User: An arginine on the target's first helix faces the binder, one of several basic residues along this site. The target is a bacterial DNA-binding transcriptional regulator of the MarR family.

Target sequence: MVKERFLPVLRELARCYQAFELHSGRHIRSLGLTSAQFDIIATLGNTPGMCCGELGEKTLITKGTLTGVIDRLESKALVERETALHDRRSVFVKLTPAGEQLFEQVFPAHLAFIRQGFASFTDDELSAIQNMLIRLREAFIQEEKDPS

The starting design is a 90-residue minibinder: SEQDAEENLENLRDIGIQLIKVFINRSLDDIEDLPSPEERKRLKKALLEKLRPLARAHAAWLSKISGVDEDELFDIVWGELSAFFKEFAN

Structure prediction before any mutation:
Amino acid sequence: MVKERFLPVLRELARCYQAFELHSGRHIRSLGLTSAQFDIIATLGNTPGMCCGELGEKTLITKGTLTGVIDRLESKALVERETALHDRRSVFVKLTPAGEQLFEQVFPAHLAFIRQGFASFTDDELSAIQNMLIRLREAFIQEEKDPS
Amino acid sequence: SEQDAEENLENLRDIGIQLIKVFINRSLDDIEDLPSPEERKRLKKALLEKLRPLARAHAAWLSKISGVDEDELFDIVWGELSAFFKEFAN
């Protein structure tokens, strides 16, 4: 079998993602949240709220999971739903005052924690990583448009 | 070469393992957020029971593409996933 030169790239992508998720998730858990709850709070922070469809797109949480996470946050009095008449996208989700207060506490703390993992990288190295990841993502998107 | 084939197999095996570990970590986070200790214990057991067939499915796929014995690959995949689960479920 011929060596597949892209497999080590995919392996490192998967390993990097798993390492980040574990590292980030441990800190988020120490702040009293699941990663999904944190993602919703961080996305809603400093906004007037948004519909569930938009929230799902910005957090990349599946629609089936999103409803349950919102239910959990609502039960904690951190978010609230507002219903508009006549539109299935009318369910509007926003942070409560307690949710905004929590956002202001946990988002900067988590950002500072995550920043430490990048301390050994120069701006040029971060730009190079970002650019290569963008190119890879765009290649996958193009294949989805023309999957033959 | 046989070295190239072995390297490809190890890469494919580990890619699947890493993605399943993300699933485990996310699932355990959700379970630990539940208030009932009895419900947490029940759902952790259910999660572990789901991991074994996932390990088998991944090993079966690896065996088909490599010709390596499925039970040998399962022992490796399951060993890594069950160890990870044990470390992070407590």

How do they fit together?

Advisor: The binder's first helix runs along the target helix carrying that arginine, Arg11, and continues toward the target loop around Thr34. Its third helix touches the target's Leu22 and Arg26. All structures and effects on binding here are computed, so however reasonable they look, none is a measurement. Swaps are always in the binder, and each design is compared with the baseline, the best design so far.

User: What happens with Glu7Lys/Asp29Asn/Leu34Gln?

Advisor: The design ranks lower, and its placement on the target is uncertain. In the baseline, binder Glu7 and Asp29 form salt bridges with the target's Lys3 and Arg29, while binder Leu34 only grazes target Arg72. Removing negative charge opposite basic residues is a plausible cause, though the swaps cannot be separated.

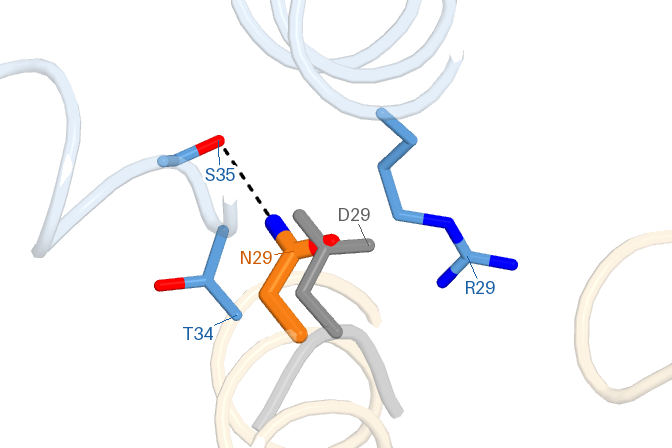
Asp29Asn near target Arg29, Thr34 and Ser35, with the old side chain gray, the new one orange and target residues blue. Throughout, dashed lines are the polar contacts of just the one model drawn; the text follows the consensus of the predictions, so the two can differ.

User: What about Leu12Phe/Asp14Leu, in the first helix?

Advisor: This pair is predicted to weaken binding greatly, and no reliable arrangement emerges. Binder Leu12 rests against target Leu7, and binder Asp14 pairs with target Arg11 and Arg15. Leucine cannot make those salt bridges, and phenylalanine may be too bulky at position 12.

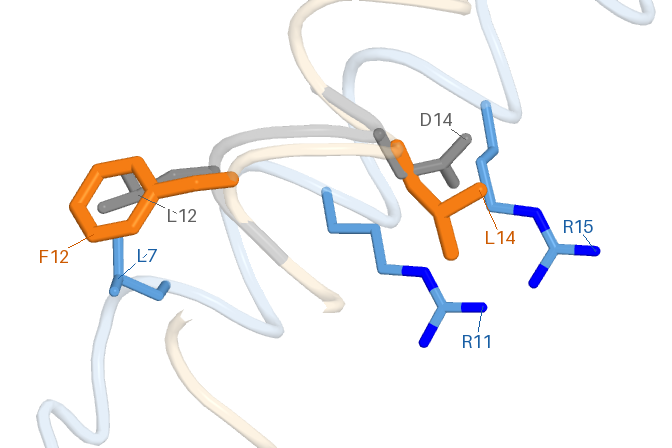
Asp14Leu and Leu12Phe with target Leu7, Arg11 and Arg15.

User: How does Asp30Ala/Phe88Gln fare?

Advisor: It is predicted to be neutral. Binder position 30 gives up a faint touch on target Thr34, and Gln88 keeps the phenylalanine's contact with target Leu22 but not with target Arg26. Binder Asp29 gains hydrogen bonds to the backbone of target Ser35 and Ala36, while binder Asp33 loses its salt bridge to target Lys76. The aromatic ring seems dispensable here.

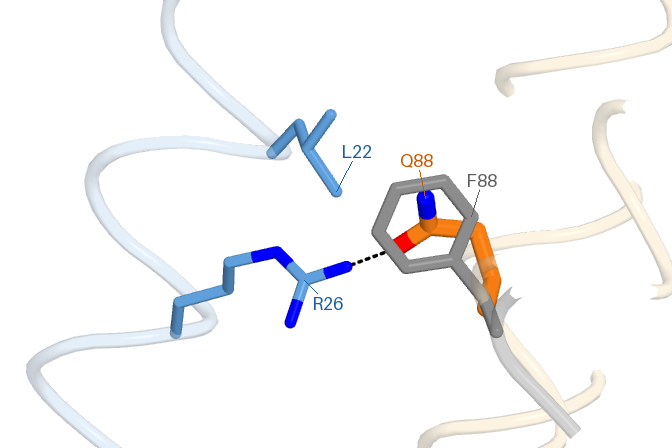
Phe88Gln with target Leu22 and Arg26.

User: And Val22Phe/Asp29Asn?

Advisor: The predicted effect is negative, with no dependable model of the complex. Binder Val22 sits against target Tyr17 and Gln18, where a large ring may not fit. Asparagine at 29 also removes the charge that pairs with target Arg29, so either swap could be responsible.

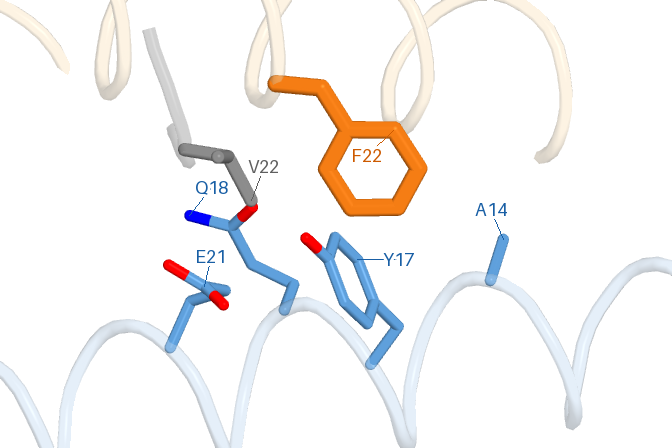
Val22Phe with target Ala14, Tyr17, Gln18 and Glu21.

User: What does Asp4Ala/Arg26Tyr do?

Advisor: It ranks about level with the baseline. Binder Ala4 touches target Lys3 as the aspartate does. Binder Tyr26 replaces the arginine's salt bridge to target Glu21 with a hydrogen bond, and binder Asp29 gains hydrogen bonds to target Ser35. An uncharged donor appears to be an acceptable partner for that glutamate.

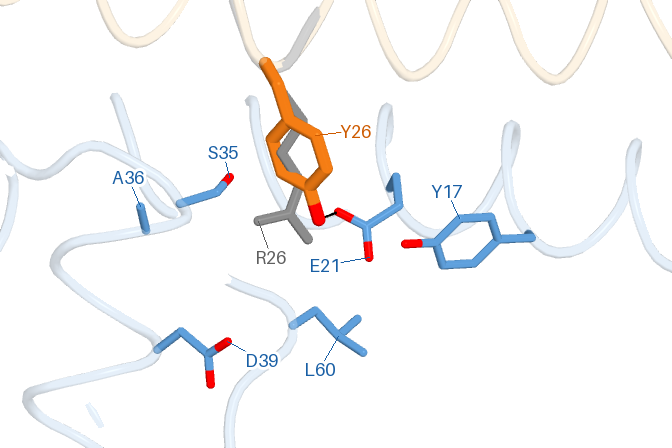
Arg26Tyr with target Tyr17, Glu21, Ser35, Ala36 and Asp39.

User: What comes of Leu19Phe/Leu34Phe?

Advisor: Predicted binding is essentially unchanged. Binder Phe19 leans on target Ala14, which the leucine only brushes, while binder Phe34 loses the leucine's marginal contact with target Arg72. Binder Asp29 again finds the backbone of target Ser35. The extra bulk at these edges seems tolerated without being useful.

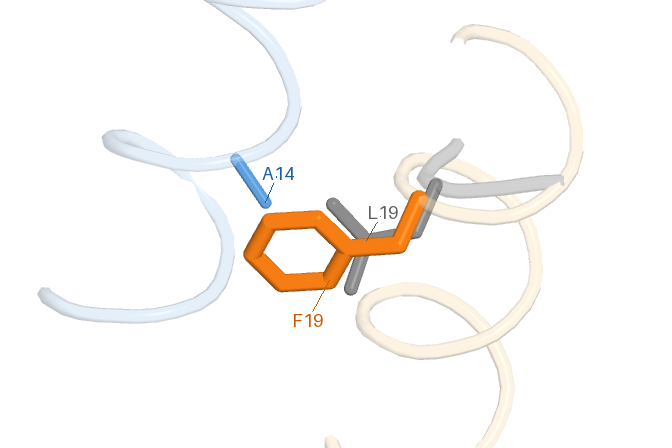
Leu19Phe beside target Ala14.

User: How about Gln18Asn/Lys21Met?

Advisor: The predicted effect is neutral. Binder Asn18 still lies against target Ala14 and Arg15, and both it and binder Met21 touch target Gln18. Binder Arg26 gains a salt bridge to target Asp39, while binder Asp14 loses the one to target Arg15. These changes may offset each other.

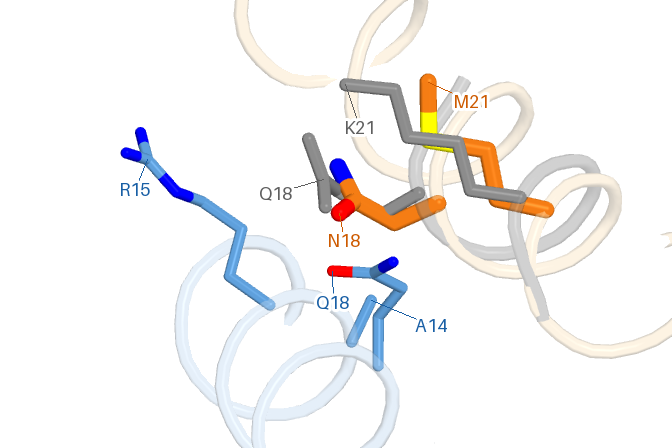
Gln18Asn and Lys21Met with target Ala14, Arg15 and Gln18.

User: What is the result of Asn11Asp/Phe84Tyr?

Advisor: The pair is predicted to strengthen binding and becomes the baseline. At binder position 11, a hydrogen bond to target Arg11 becomes a salt bridge, and the aspartate also nestles against target Leu7 and Pro8. In the third helix, tyrosine's hydroxyl turns a slight touch on target Gln18 into a hydrogen bond. Both are small additions that suit their partners, and either may contribute.

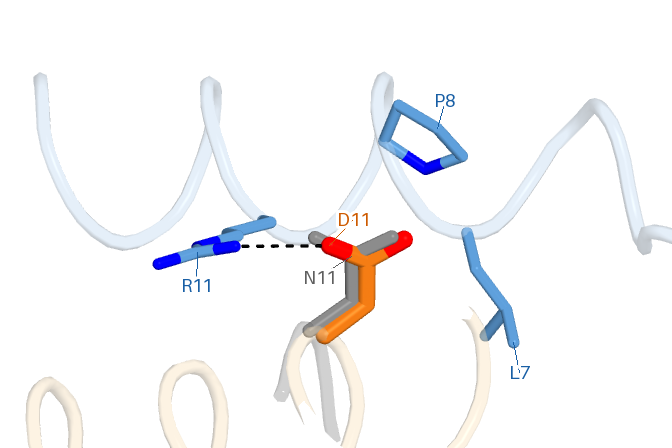
Asn11Asp with target Leu7, Pro8 and Arg11.

User: Where does Glu7Val/Arg26Glu/Phe88Met land?

Advisor: It ranks lower. Binder Val7 loses the salt bridge to target Lys3, and binder Ser1 and Asn8 lose backbone hydrogen bonds to the target's N-terminus. Binder Arg26 bonds with target Tyr17 and Glu21 in the baseline, but glutamate there puts like charges together, and binder Asp29 also ends up near that Glu21. Binder Met88 keeps the old contacts, so the charge changes are the likelier cause.

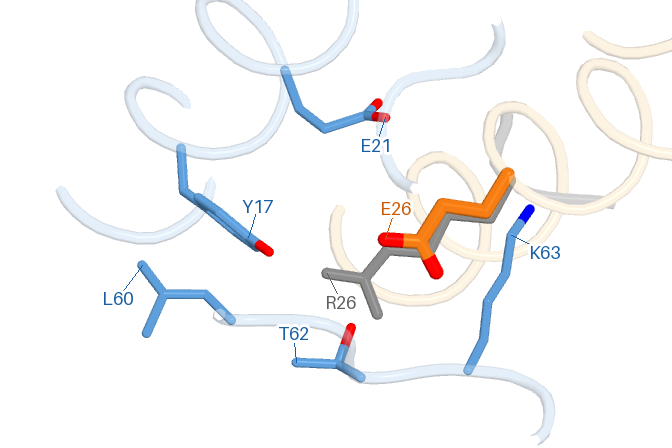
Arg26Glu with target Tyr17, Glu21, Leu60, Thr62 and Lys63.

User: What happens with Asp29Ile/Asp33Leu?

Advisor: This design is predicted to bind far more weakly, and its position cannot be trusted. Both aspartates touch target Thr34. Binder Asp33, in the loop after the first helix, also hydrogen-bonds to target Gln37 and forms salt bridges with target Arg29, Arg72 and Lys76. Hydrophobic side chains cannot supply those bonds, which probably explains much of the drop.

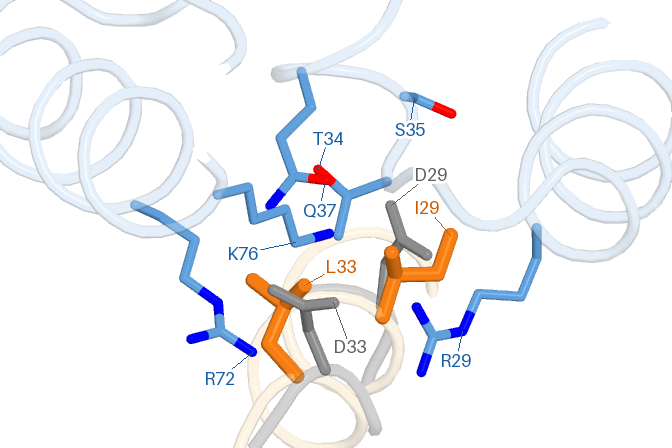
Asp33Leu and Asp29Ile, overlaid on the baseline's pose, with target Arg29, Thr34, Gln37, Arg72 and Lys76.

User: And Gln18Ala/Asp30Glu/Arg42Lys?

Advisor: These swaps are predicted to be beneficial, and all join the baseline. Binder Ala18 keeps contact with target Ala14 and Arg15 despite its small size. The longer Glu30 reaches target Thr34 with a hydrogen bond, where aspartate only skims it. Binder position 42, in the second helix, has no lasting contact either way. The new bond may help, but no swap is isolated, and the gain comes despite binder Asp14 losing its salt bridge to target Arg15.

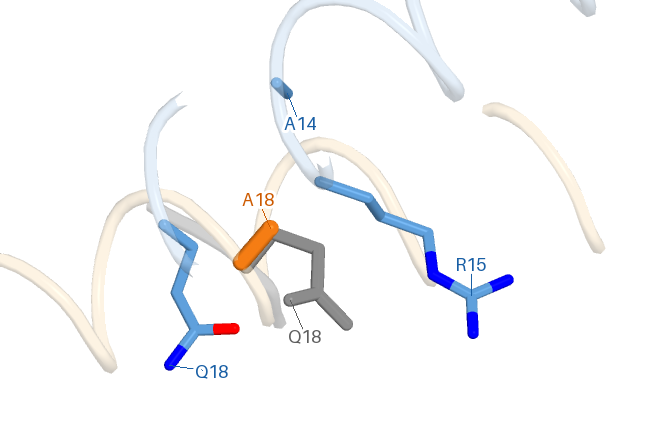
Gln18Ala with target Ala14, Arg15 and Gln18.

User: How does Ser1Trp/Glu7Lys/Pro35Ile compare?

Advisor: It ranks far lower, with no clear docking arrangement. Binder Ser1 hydrogen-bonds to target Met1 through the backbone, and binder Pro35 lies at the fringe near target Arg72. Lysine at binder position 7 would face target Lys3 with the same charge, replacing a salt bridge. That is a plausible cause, although losing proline could also loosen the binder's loop.

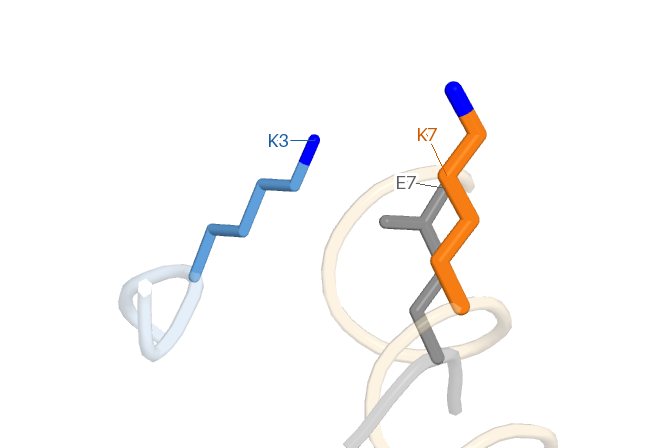
Glu7Lys beside target Lys3.

User: What about Leu12Phe/Asp14Ile/Asp29Ser?

Advisor: The predicted effect is strongly negative, and the complex is again poorly defined. The swaps enlarge the side chain against target Leu7, remove an acid paired with target Arg11, and shorten the residue that touches target Thr34 and bonds to the backbone of target Ser35. Leu12Phe again accompanies the loss of binder Asp14, so their effects remain entangled.

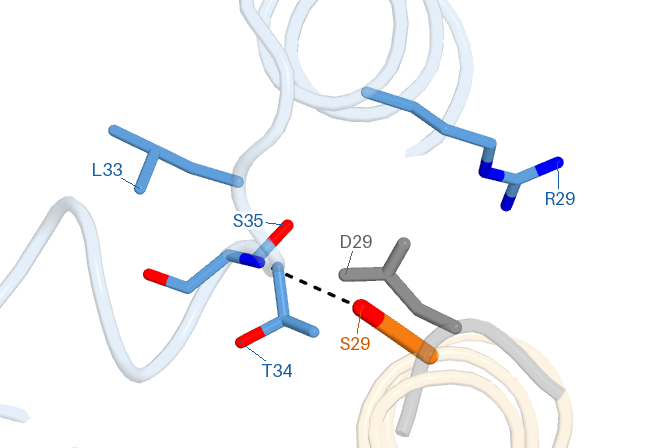
Asp29Ser with target Arg29, Leu33, Thr34 and Ser35.

User: What does Glu32Trp/Glu72Ala do?

Advisor: It is predicted to bind much more tightly and becomes the baseline. Binder Glu32 offers only a backbone hydrogen bond to target Arg29, whereas tryptophan spreads across target Arg29, Gly32, Leu33 and Thr34. Glycine has no side chain, which may leave room for the broad ring. Binder Asp29 gains contacts with target Ser35 and Ala36, though binder Asp33 loses its salt bridge to target Arg29. Binder position 72 makes no steady contact, so tryptophan is the likelier contributor, although it is not tested alone.

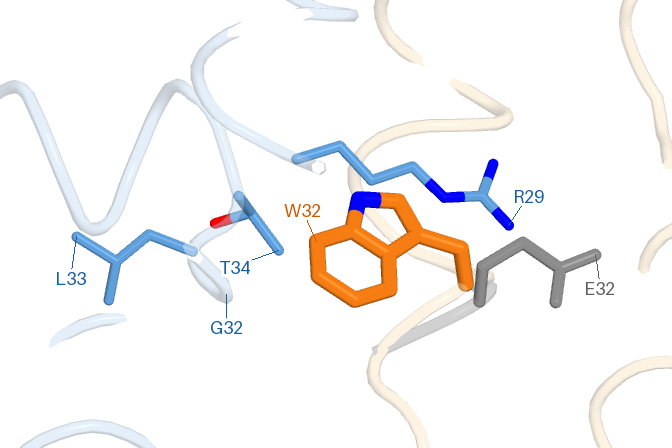
Glu32Trp with target Arg29, Gly32, Leu33 and Thr34.

User: How does Asp11Glu/Asn25Asp fare?

Advisor: The pair is predicted to be strongly deleterious. Yet binder Glu11 keeps the aspartate's contacts with target Leu7, Pro8 and Arg11, and binder Asp25 gains a hydrogen bond to target Gln18. Binder Asp29 trades its contact with target Ala36 and its close fit against target Ser35 for a salt bridge to target Arg29. A new acid near target Glu21 may be unfavorable, but the contacts do not explain so large a drop.

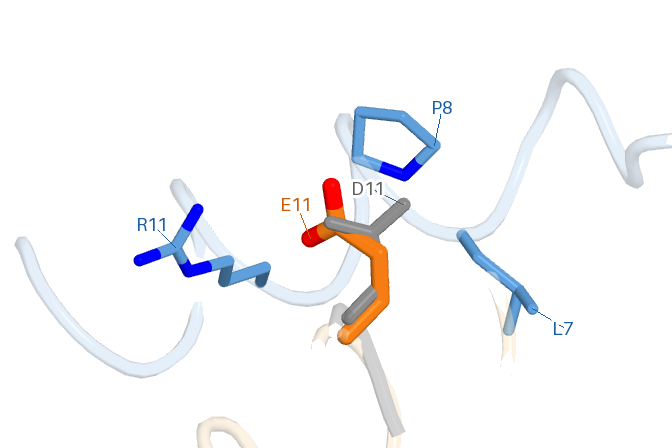
Asp11Glu with target Leu7, Pro8 and Arg11.

User: And Asp29Lys/Glu30Arg?

Advisor: This is predicted to weaken binding sharply, leaving no credible placement. Binder Asp29 hydrogen-bonds to the backbone of target Ser35 and Ala36, where a helix begins and exposed amide groups generally welcome an acid. Binder Glu30 by now only grazes target Thr65. Lysine cannot accept those bonds, and both swaps bring positive charge toward an already basic region.

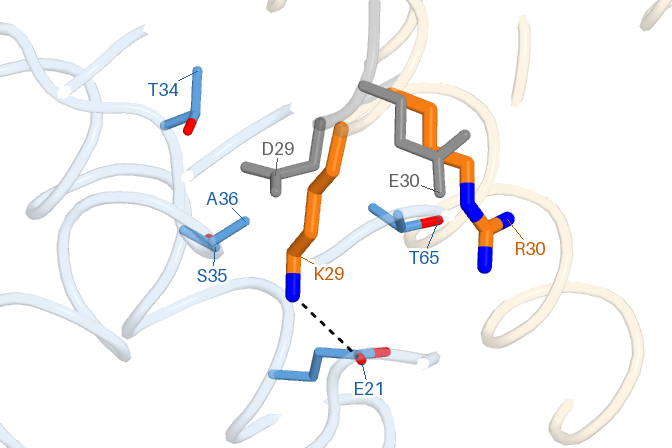
Asp29Lys and Glu30Arg with target Glu21, Thr34, Ser35, Ala36 and Thr65.

User: Which design is best overall?

Advisor: The one carrying Asn11Asp/Gln18Ala/Asp30Glu/Glu32Trp/Arg42Lys/Glu72Ala/Phe84Tyr. It ranks far higher than the start, and its interface is predicted with confidence.

Final sequence: SEQDAEENLEDLRDIGIALIKVFINRSLDEIWDLPSPEERKKLKKALLEKLRPLARAHAAWLSKISGVDEDALFDIVWGELSAYFKEFAN

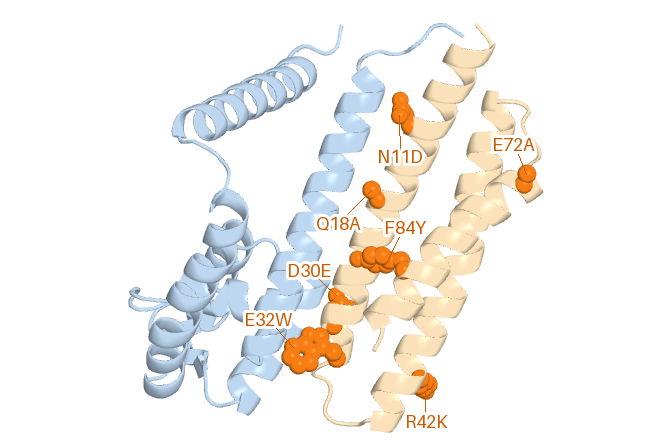
The whole final complex, with the target pale blue, the binder pale orange and side chains that differ from the start as orange spheres.

User: So what does this target want from a binder?

Advisor: The predictions favor acids facing its basic residues: binder Glu7 for target Lys3, Asp11 and Asp14 for target Arg11, and Asp33 for target Arg72 and Lys76. They also favor binder Asp29 against the backbone of target Ser35 and Ala36. Every design replacing it ranks lower, though always alongside other swaps.

Between the charged contacts, binder Asn8 bonds to the target's N-terminal backbone, and binder Leu12, Ile15 and Val22 supply a nonpolar face for the target's first helix. The models favor a broad ring at binder position 32 over the target's Gly32 loop, and hydrogen-bond donors at binder positions 26 and 84 for target Glu21 and Gln18. Binder positions 4, 18, 19, 21 and 88 look more forgiving.

The predictions argue against replacing those key acids with hydrophobic or basic residues and, less certainly, against new acids near target Glu21 or bulky rings at binder positions 12 and 22.